Shaping a minibinder against a folate-binding domain protein

A methionine, flanked in sequence by two arginines, sits on one of our target's helices: a greasy, flexible side chain in positively charged company. It belongs to an aminomethyltransferase folate-binding domain-containing protein from Actinomycetota.

Here is the target's sequence: MDVAARPRAFVRVAGPDARDYLQRMVSNDVDVLAVGASCPALLLTAKARLIAPVVVWRRGEDDYLLFTEPELGDAVRTQLTRMRLRAQCEIEAEEHESALVFGGEGVATDFPGAVEVLDAGLEPTLDEEELELRRIEAGVPRWGRELDERVLPAEAGLDETHISFTKGCYPGQEPVARLHYRGHVNRKLRVVELDDDATVERVTSTARRPDGTVVALAYVRT

And here is our starting design, a minibinder of 92 residues: MIKIYINPKTKTIYVEYETKKGKKRKKPKFSSYISLSIEEIKEIIEELSELLGVYIKVYEEVDILDFDINGLLFYVLNLVDYALEDIEEEEE

Predicted structure:
């Protein structure tokens, strides 16, 4: 069992309207979550610009906790608070320690092979460099490296994991659906090994393996 | 300035706005059924106008408007957000 520290920001959405509100606000289907279950999703602007990738965890019947990148907590809370209007739910930041656990039990998350475990005081067995290597090899995008407000979800592969194409309306759905059914992206995030590859145009992250080879995340022309 | 139009007879909601370059834009209609009175619609419009800082214009037609109140609020807010984002995008 390997453990890595992975700080997150957390926003709680709780109350009688929490489920219906989140279903209208995020790109994935939260209506199907049983208590204890989670799914990845996106919070998007009306023109489908990326506000934040999130993990939506149904902690209780009317109690949801959203996990996001540490620097995105305020953006998520602000957008959800602004759009709440008459929905009967409370939206508040929460503070938690979070660890990624490989080969254990916890909250299903957006990192292959790992779960998130909150407030357990676990000692890390992986350092930042070892976690970063795992992230890059798994193709997991990071805000400020692979992702910002200008990246299309489909360019980063988030349309495959974070978006339902069969649910009802959410902000940004129309441009997302149009791209999915009638369009294509001109670049796509890939895991590559850095060598003399002249086709790699935008490297966003790199890590060195123990054998000396360099693995990277890069946007590649499609 | 973003103008919001609600026509209960045609069941259309749309926004009109002008970009920084002076182009006049109209974000499209939707059809939805809700059970709200004209007075309730006006209260929601006033709340949205105050919350969002936008000008809202309501048609004064007397036909029964059949919208879901949460759906109406969400849809209008999304139309306004689209218009604001479009206005902020550019110059050239």
């Amino acid at each position: 069992m390997d453990v890595a520290a992975r700080p997150r920001a957390f926003v709680r959405v709780a109350g009688p309207d929490a489920r219906d509100y989140l279903q209208r606000m995020v790109s994935n289907d939260v209506d199907v979550l049983a208590v204890g279950a989670s799914c990845p999703a996106l919070l998007l602007t009306a023109k489908a610009r990326l506000i934040a990738p999130v993990v939506v965890w149904r902690r209780g019947e009317d109690d949801y906790l959203l996990f996001t990148e540490p620097e995105l907590g305020d953006a998520v809370r602000t957008q959800l608070t602004r759009m709440r209007l008459r929905a009967q739910c409370e939206i508040e930041a929460e503070e938690h320690e979070s660890a990624l656990v490989f080969g254990g039990e916890g909250v299903a998350t957006d990192f292959p092979g790992a779960v998130e475990v909150l407030d357990a005081g676990l000692e890390p067995t992986l350092d930042e460099e070892e976690l970063e290597l795992r992230r890059i090899e798994a193709g997991v995008p990071r805000w400020g490296r692979e992702l910002d407000e200008r990246v299309l979800p489909a360019e980063a592969g988030l349309d495959e994991t974070h978006i339902s194409f069969t649910k009802g309306c959410y902000p940004g759905q129309e441009p997302v659906a149009r791209l999915h059914y009638r369009g294509h992206v001109n670049r796509k995030l890939r895991v590559v090994e850095l060598d003399d590859d002249a086709t790699v145009e935008r490297v966003t992250s790199t890590a060195r393996r123990p054998d000396g080879t360099v693995v990277a995340l890069a946007y590649v022309r499609t | 300035m973003i103008k919001i139009y609600i026509n209960p007879k045609t069941k259309t909601i749309y926004v009109e706005y002008e970009t920084k370059k002076g182009k006049k834009r109209k974000k499209p209609k939707f059809s939805s059924y809700i059970s709200l009175s004209i007075e309730e619609i006006k209260e929601i419009i006033e709340e949205l106008s105050e919350l969002l800082g936008v000008y809202i214009k309501v048609y004064e037609e007397v036909d029964i408007l059949d919208f879901d109140i949460n759906g109406l609020l969400f849809y209008v807010l999304n139309l306004v957000d689209y218009a604001l984002e479009d206005i902020e995008e550019e110059e050239e």

Every structure and every verdict on binding that follows is predicted by computer, and none has been measured. Each candidate is made from the current lead, the best design so far, and compared with it. Substitutions always refer to the binder.

We begin with N70Q, G71Q, N78L and Y82W, all in the binder's second helix, and the candidate is superior by the score. The starting design cannot be placed reliably on the target, but now L78 rests against target A46 and P171, and W82 against target A46, K47 and P175. Q70 forms a hydrogen bond with target D17, while Q71 finds no lasting partner. A leucine and a broad indole ring plausibly suit these alanine and proline surfaces, though we cannot divide the credit. This becomes the current lead.

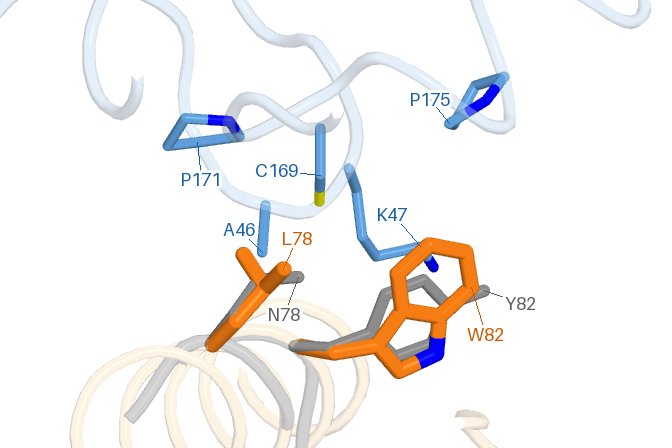
Y82W and N78L are shown with target A46, K47, P171 and P175, with old side chains in gray, new ones in orange and target residues in blue. The close-ups each come from a single predicted structure, whose polar contacts are dashed; a bond that most other predictions lack is treated as absent in the text.

Next come F74Y and L77Y, which together are predicted to weaken binding. In the current lead, F74 lies against target R24, M83, Y170 and P171, and L77 against target M83 and L85, so both touch our methionine, M83. With the tyrosines, the binder's placement becomes uncertain. Perhaps this largely nonpolar patch has no use for hydroxyl groups, or no room for the added bulk.

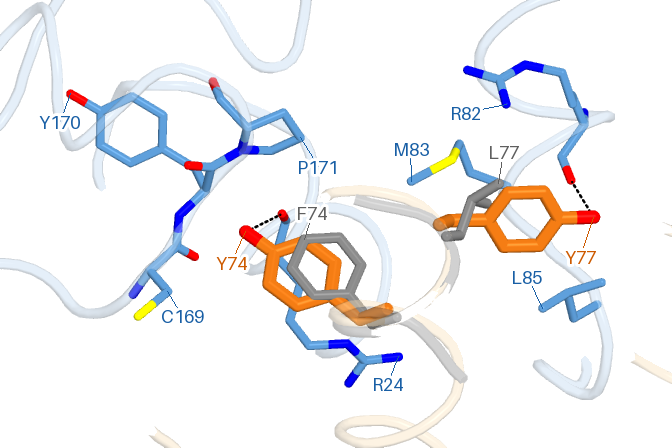
F74Y and L77Y appear beside target R24, M83, L85, Y170 and P171.

A candidate with Y75F, W82F and D86Q is inferior by the score. Beforehand, Y75 grazes target C169, W82 covers target A46, K47 and P175, and D86 forms a salt bridge with that same K47. Afterward there is no dependable complex to inspect. Shrinking the ring and removing the charge could both loosen the hold on the lysine, and we keep none of these substitutions.

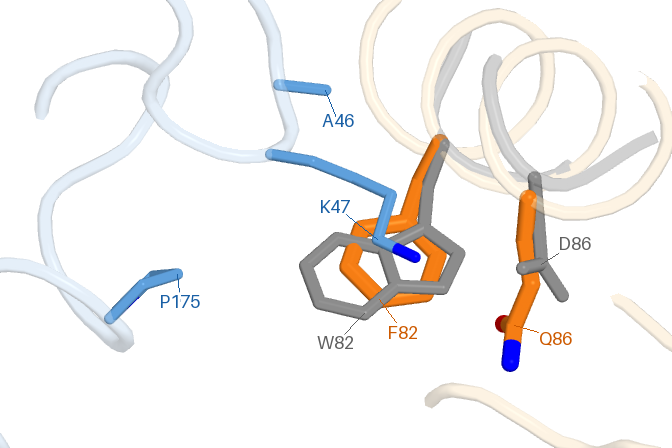
W82F and D86Q are drawn with target A46, K47 and P175.

With L52I, L73M and L78H, the score is essentially unchanged. Position 52, in the first helix, goes from having no regular partner to brushing target R82. M73 meets target L85 and R86 just as the leucine does, while H78 keeps target A46 but lets go of P171. Elsewhere, F74 gains target M25, L77 gains target R82, and Q70 loses its bond to target D17. Gains and losses may cancel, and the current lead stands.

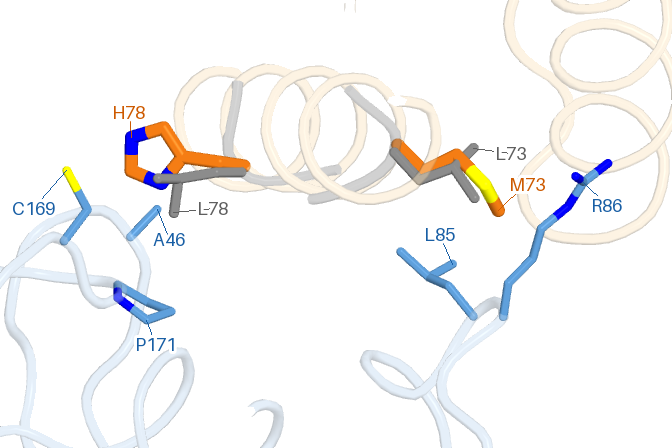
L73M and L78H are seen with target A46, L85, R86 and P171.

Now take P28Y and F74I, a pair predicted to strengthen binding. Y28, on the third strand, lightly touches target A46 and E174, where the proline makes no lasting contact. I74 holds on to target R24 and M83 but gives up Y170 and P171. Around them, the salt bridge to target E174 passes from binder K27 to K26, and binder E47 loses its bridge to target R86. Q70 leaves target D17 to lie along target R24 and hydrogen-bond with the backbone of target R84. The smaller side chain at 74 may let the helix settle differently, but either substitution could be responsible. Both enter the current lead.

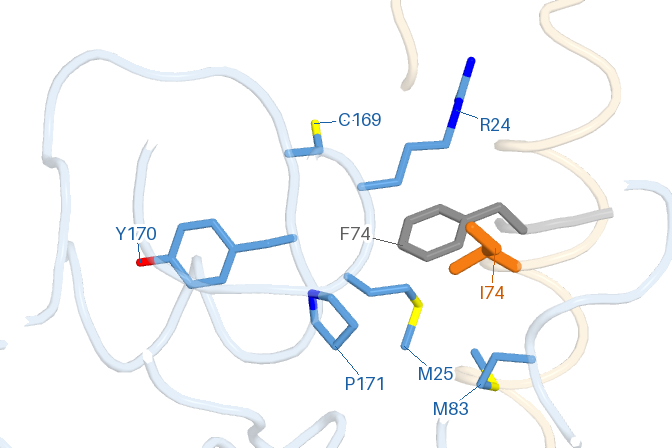
F74I is shown among target R24, M83, Y170 and P171.

L78F, on its own, is far inferior by the score. The leucine now nestles among target A46, M83 and P171; the phenylalanine keeps M83 and P171 but trades A46 for Y170. A reasonable inference is that the ring is too large to sit where leucine does. Recall that the smaller histidine, in an earlier design and with other substitutions, keeps target A46 and is tolerated. Leucine stays.

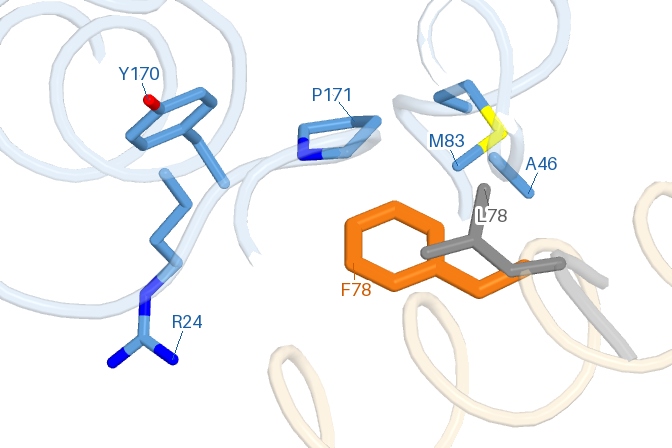
L78F appears with target A46, M83, Y170 and P171.

Combining K26L, E47Q and L77A is predicted to weaken binding greatly. In the current lead, K26 pairs with target E174, L77 leans on target M83 and L85, and E47 has no stable partner. The candidate finds no convincing position on the target. Losing a charge pair along with much of a hydrophobic side chain is a likely cause, though their shares are unknown.

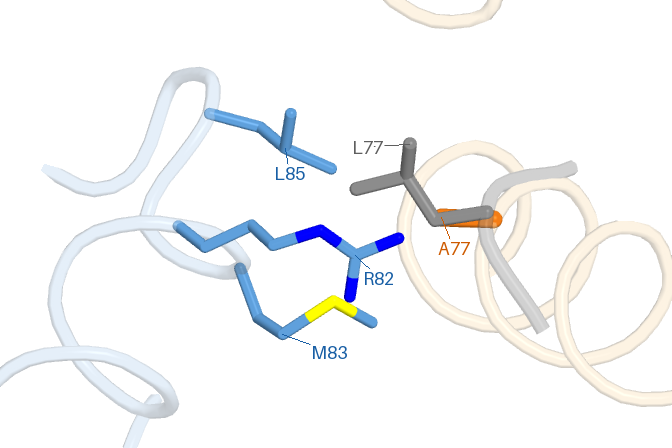
L77A is drawn beside target R82, M83 and L85.

Then we have Q71M, I74F and D81W, and by the score this candidate is much inferior. M71 lies against target R24 but cannot reproduce the glutamine's hydrogen bond to it. F74 reaches target R24, C169, Y170 and P171, without the isoleucine's contact with M83. W81 exchanges a salt bridge to target R82 for a spread across target T45, A46, I51, Q79, M83 and P171. Farther off, binder E47, W82 and E85 pick up target R86, P175 and T45, respectively. But I44 parts from target R86, D68 loses its salt bridge to target R24, and Q70 loses its bond to the target backbone. It seems that extra nonpolar contact need not repay the loss of well-placed polar partners.

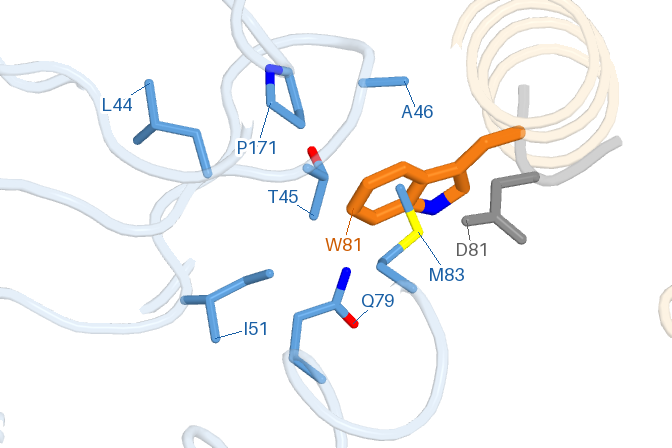
D81W is seen with target T45, A46, I51, Q79, M83 and P171.

The single substitution Q71Y is predicted to weaken binding sharply. The tyrosine presses against target R24 and C169, and binder E47 regains its bridge to target R86, but the glutamine's hydrogen bond to R24 is gone. As with methionine here, packing replaces that bond, which suggests that this arginine is better served by a slender hydrogen-bond acceptor. We keep the glutamine.

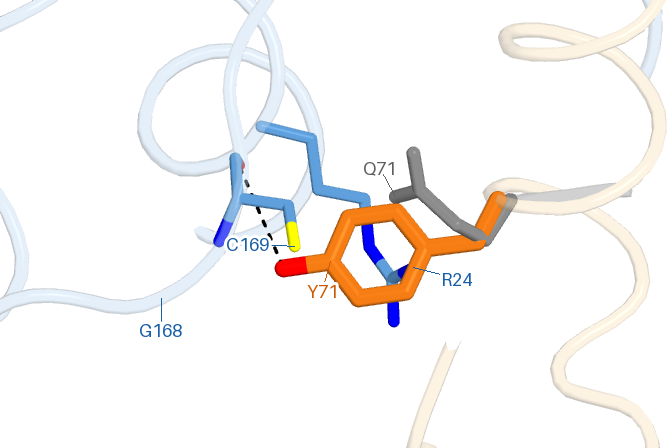
Q71Y is shown next to target R24, G168 and C169.

Y28P, Q71G and W82Y restore three starting residues, and the result is far inferior by the score. They replace the light touch on target A46 and E174, the hydrogen-bonding partner of target R24, and the indole against target A46 and K47. No trustworthy arrangement of the complex remains. Proline tends to disrupt strands and glycine to loosen helices, so the binder's own structure may suffer too.

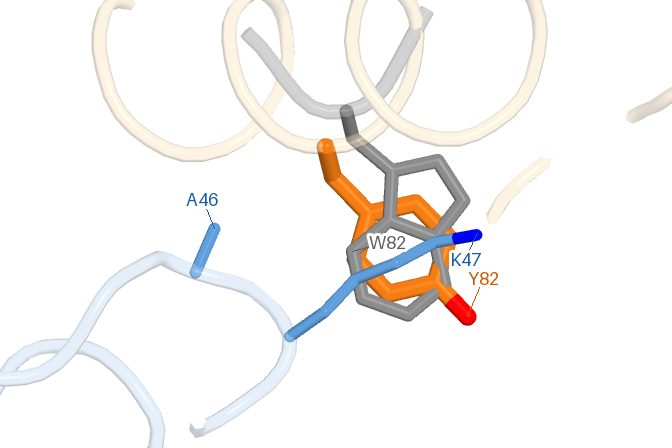
W82Y appears alongside target A46 and K47.

For E47P, Q70S, L77F and L78F, the prediction is a large weakening of binding. In the current lead, E47 has no settled contact, Q70 engages target R24 and the R84 backbone, and the leucines flank target M83, with L77 also on target L85 and L78 on target A46 and P171. The candidate cannot be positioned with any certainty. L78F is already costly alone and might suffice, though a proline in the first helix, a short serine and another ring could each add trouble.

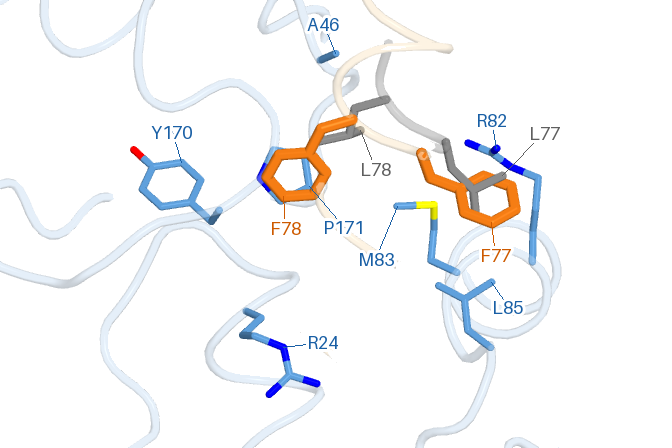
L78F and L77F are drawn with target A46, M83, L85, Y170 and P171.

Farther along the second helix, E85M proves superior by the score. The glutamate forms a salt bridge with target R49, whereas the methionine settles against target T45 and K47, and binder E47 recovers its bridge to target R86. The threonine's methyl group and the lysine's carbon chain offer nonpolar surface, and covering it may be worth more than this particular charge pair. Here one substitution earns the credit, and it joins the current lead.

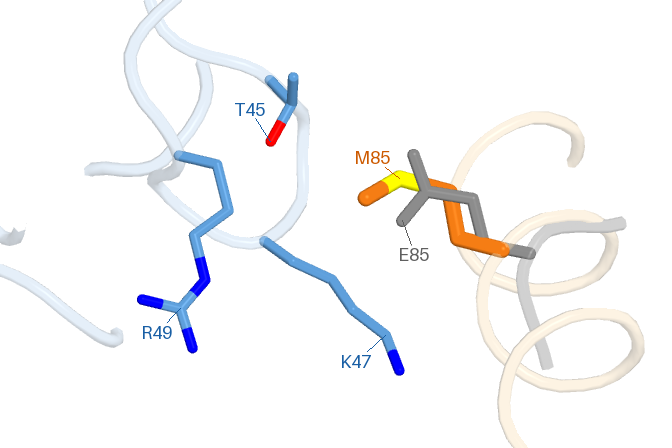
E85M is shown with target T45, K47 and R49.

Trimming a side chain with I74A is predicted to weaken binding severely. The isoleucine touches target R24 and M83, and with alanine the binder has no well-defined seat. Both phenylalanine and isoleucine can support a complex, so the likely requirement is enough hydrophobic bulk to reach the target, which a lone methyl group lacks. Isoleucine remains.

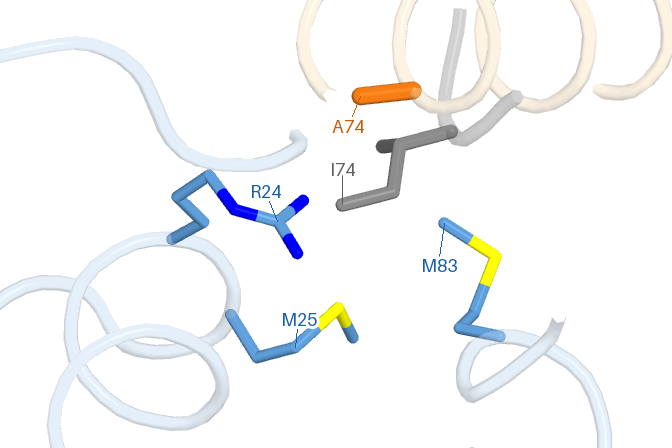
I74A is seen beside target R24, M25 and M83.

The candidate carrying M1P, K27E and I69L is predicted to strengthen binding. Positions 1 and 69 make no persistent contact with the target before or after, and position 27 only skims target E174, whether as lysine or as glutamate. The contacts do not explain this result. All three substitutions pass into the current lead.

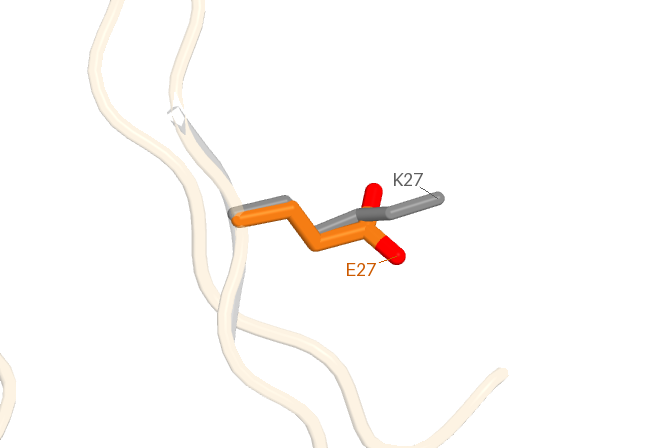
K27E is shown with no target residue close enough to be drawn.

By the score, the combination of L65V and L77V is inferior. Position 65, in a loop, has no regular target partner in either form. L77 spans target M83 and L85, while the valine reaches only M83, and Q70 gains a hydrogen bond to the backbone of target R86. The shorter reach at 77 is the more visible explanation, although an effect from the loop cannot be excluded. Both leucines stay.

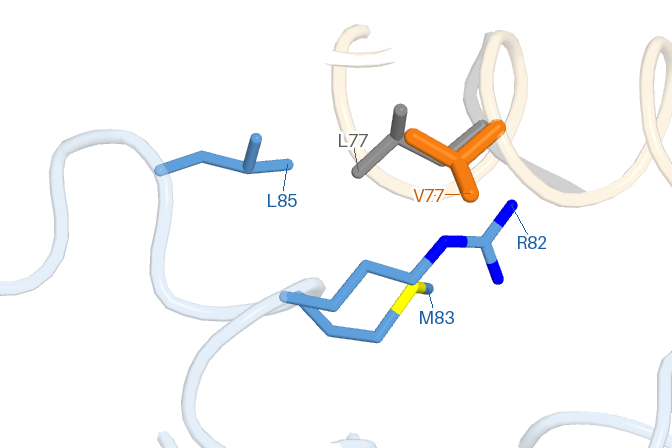
L77V appears with target R82, M83 and L85.

In the first helix, I44V leaves the score about level. Isoleucine and valine both make only glancing contact with target R86, so one carbon more or less seems to matter little at this edge. The current lead is retained.

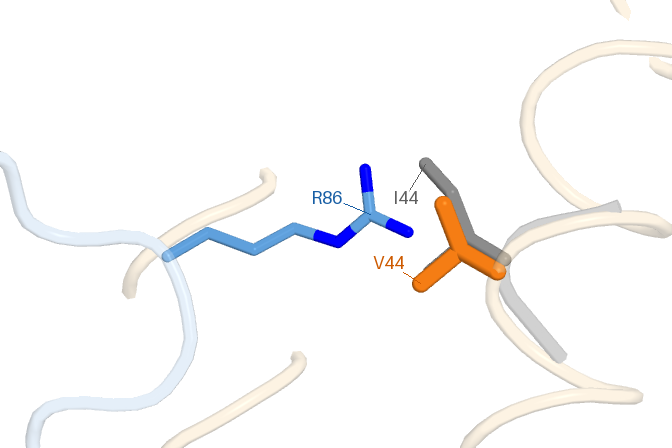
I44V is drawn next to target R86.

Back on the second helix, Y75N is predicted to weaken binding. The tyrosine just brushes target C169, and the asparagine makes no consistent contact. So faint a touch hardly accounts for the outcome. The ring may help support the binder itself, or asparagine may be less comfortable in a helix. The substitution is set aside.

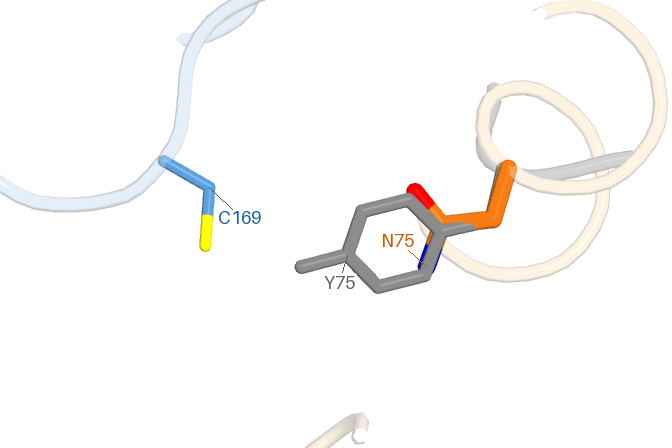
Y75N is shown near target C169.

The best design overall therefore carries M1P, K27E, P28Y, I69L, N70Q, G71Q, F74I, N78L, Y82W and E85M. It is far superior to the start by the score, and its interface is predicted with confidence.

Its sequence is: PIKIYINPKTKTIYVEYETKKGKKRKEYKFSSYISLSIEEIKEIIEELSELLGVYIKVYEEVDILDFDLQQLLIYVLLLVDWALMDIEEEEE

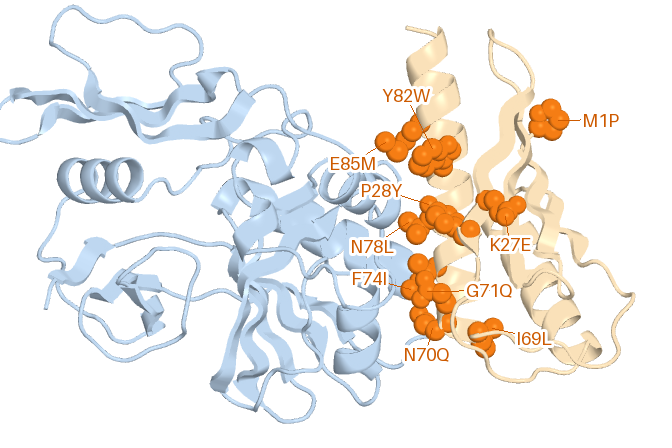
The whole final complex is shown with the target in pale blue, the binder in pale orange and the side chains that differ from the start as orange spheres.

So what does this target want? The predictions favor a helix that presents medium-sized aliphatic side chains around target M83: isoleucine at binder position 74 and leucines at 77 and 78, with L73 beside them on target L85 and R86. Farther along, they favor a broad aromatic at binder position 82, against target A46 and K47, and a flexible nonpolar chain at 85, against target T45 and K47.

Around that core, the favored design answers a mostly positive rim with acids and amides. Binder D68, Q70 and Q71 attend to target R24, with Q70 also against target A87. D81 pairs with target R82, E47 with target R86, D86 with target K47, and E89 with target K47 and R49. From the strand, binder K26 and Y28 meet the target's acidic E174.

On the binder, the predictions argue most directly against alanine at 74, phenylalanine at 78, tyrosine at 71 and, less strongly, asparagine at 75. With less certainty, since those substitutions come in groups, they discourage resizing L77, shrinking W82, or giving up the charges at 26, 81 and 86. A salt bridge can be worth trading, as at binder position 85, but the predictions favor side chains that fit their place over those that simply touch more of the target.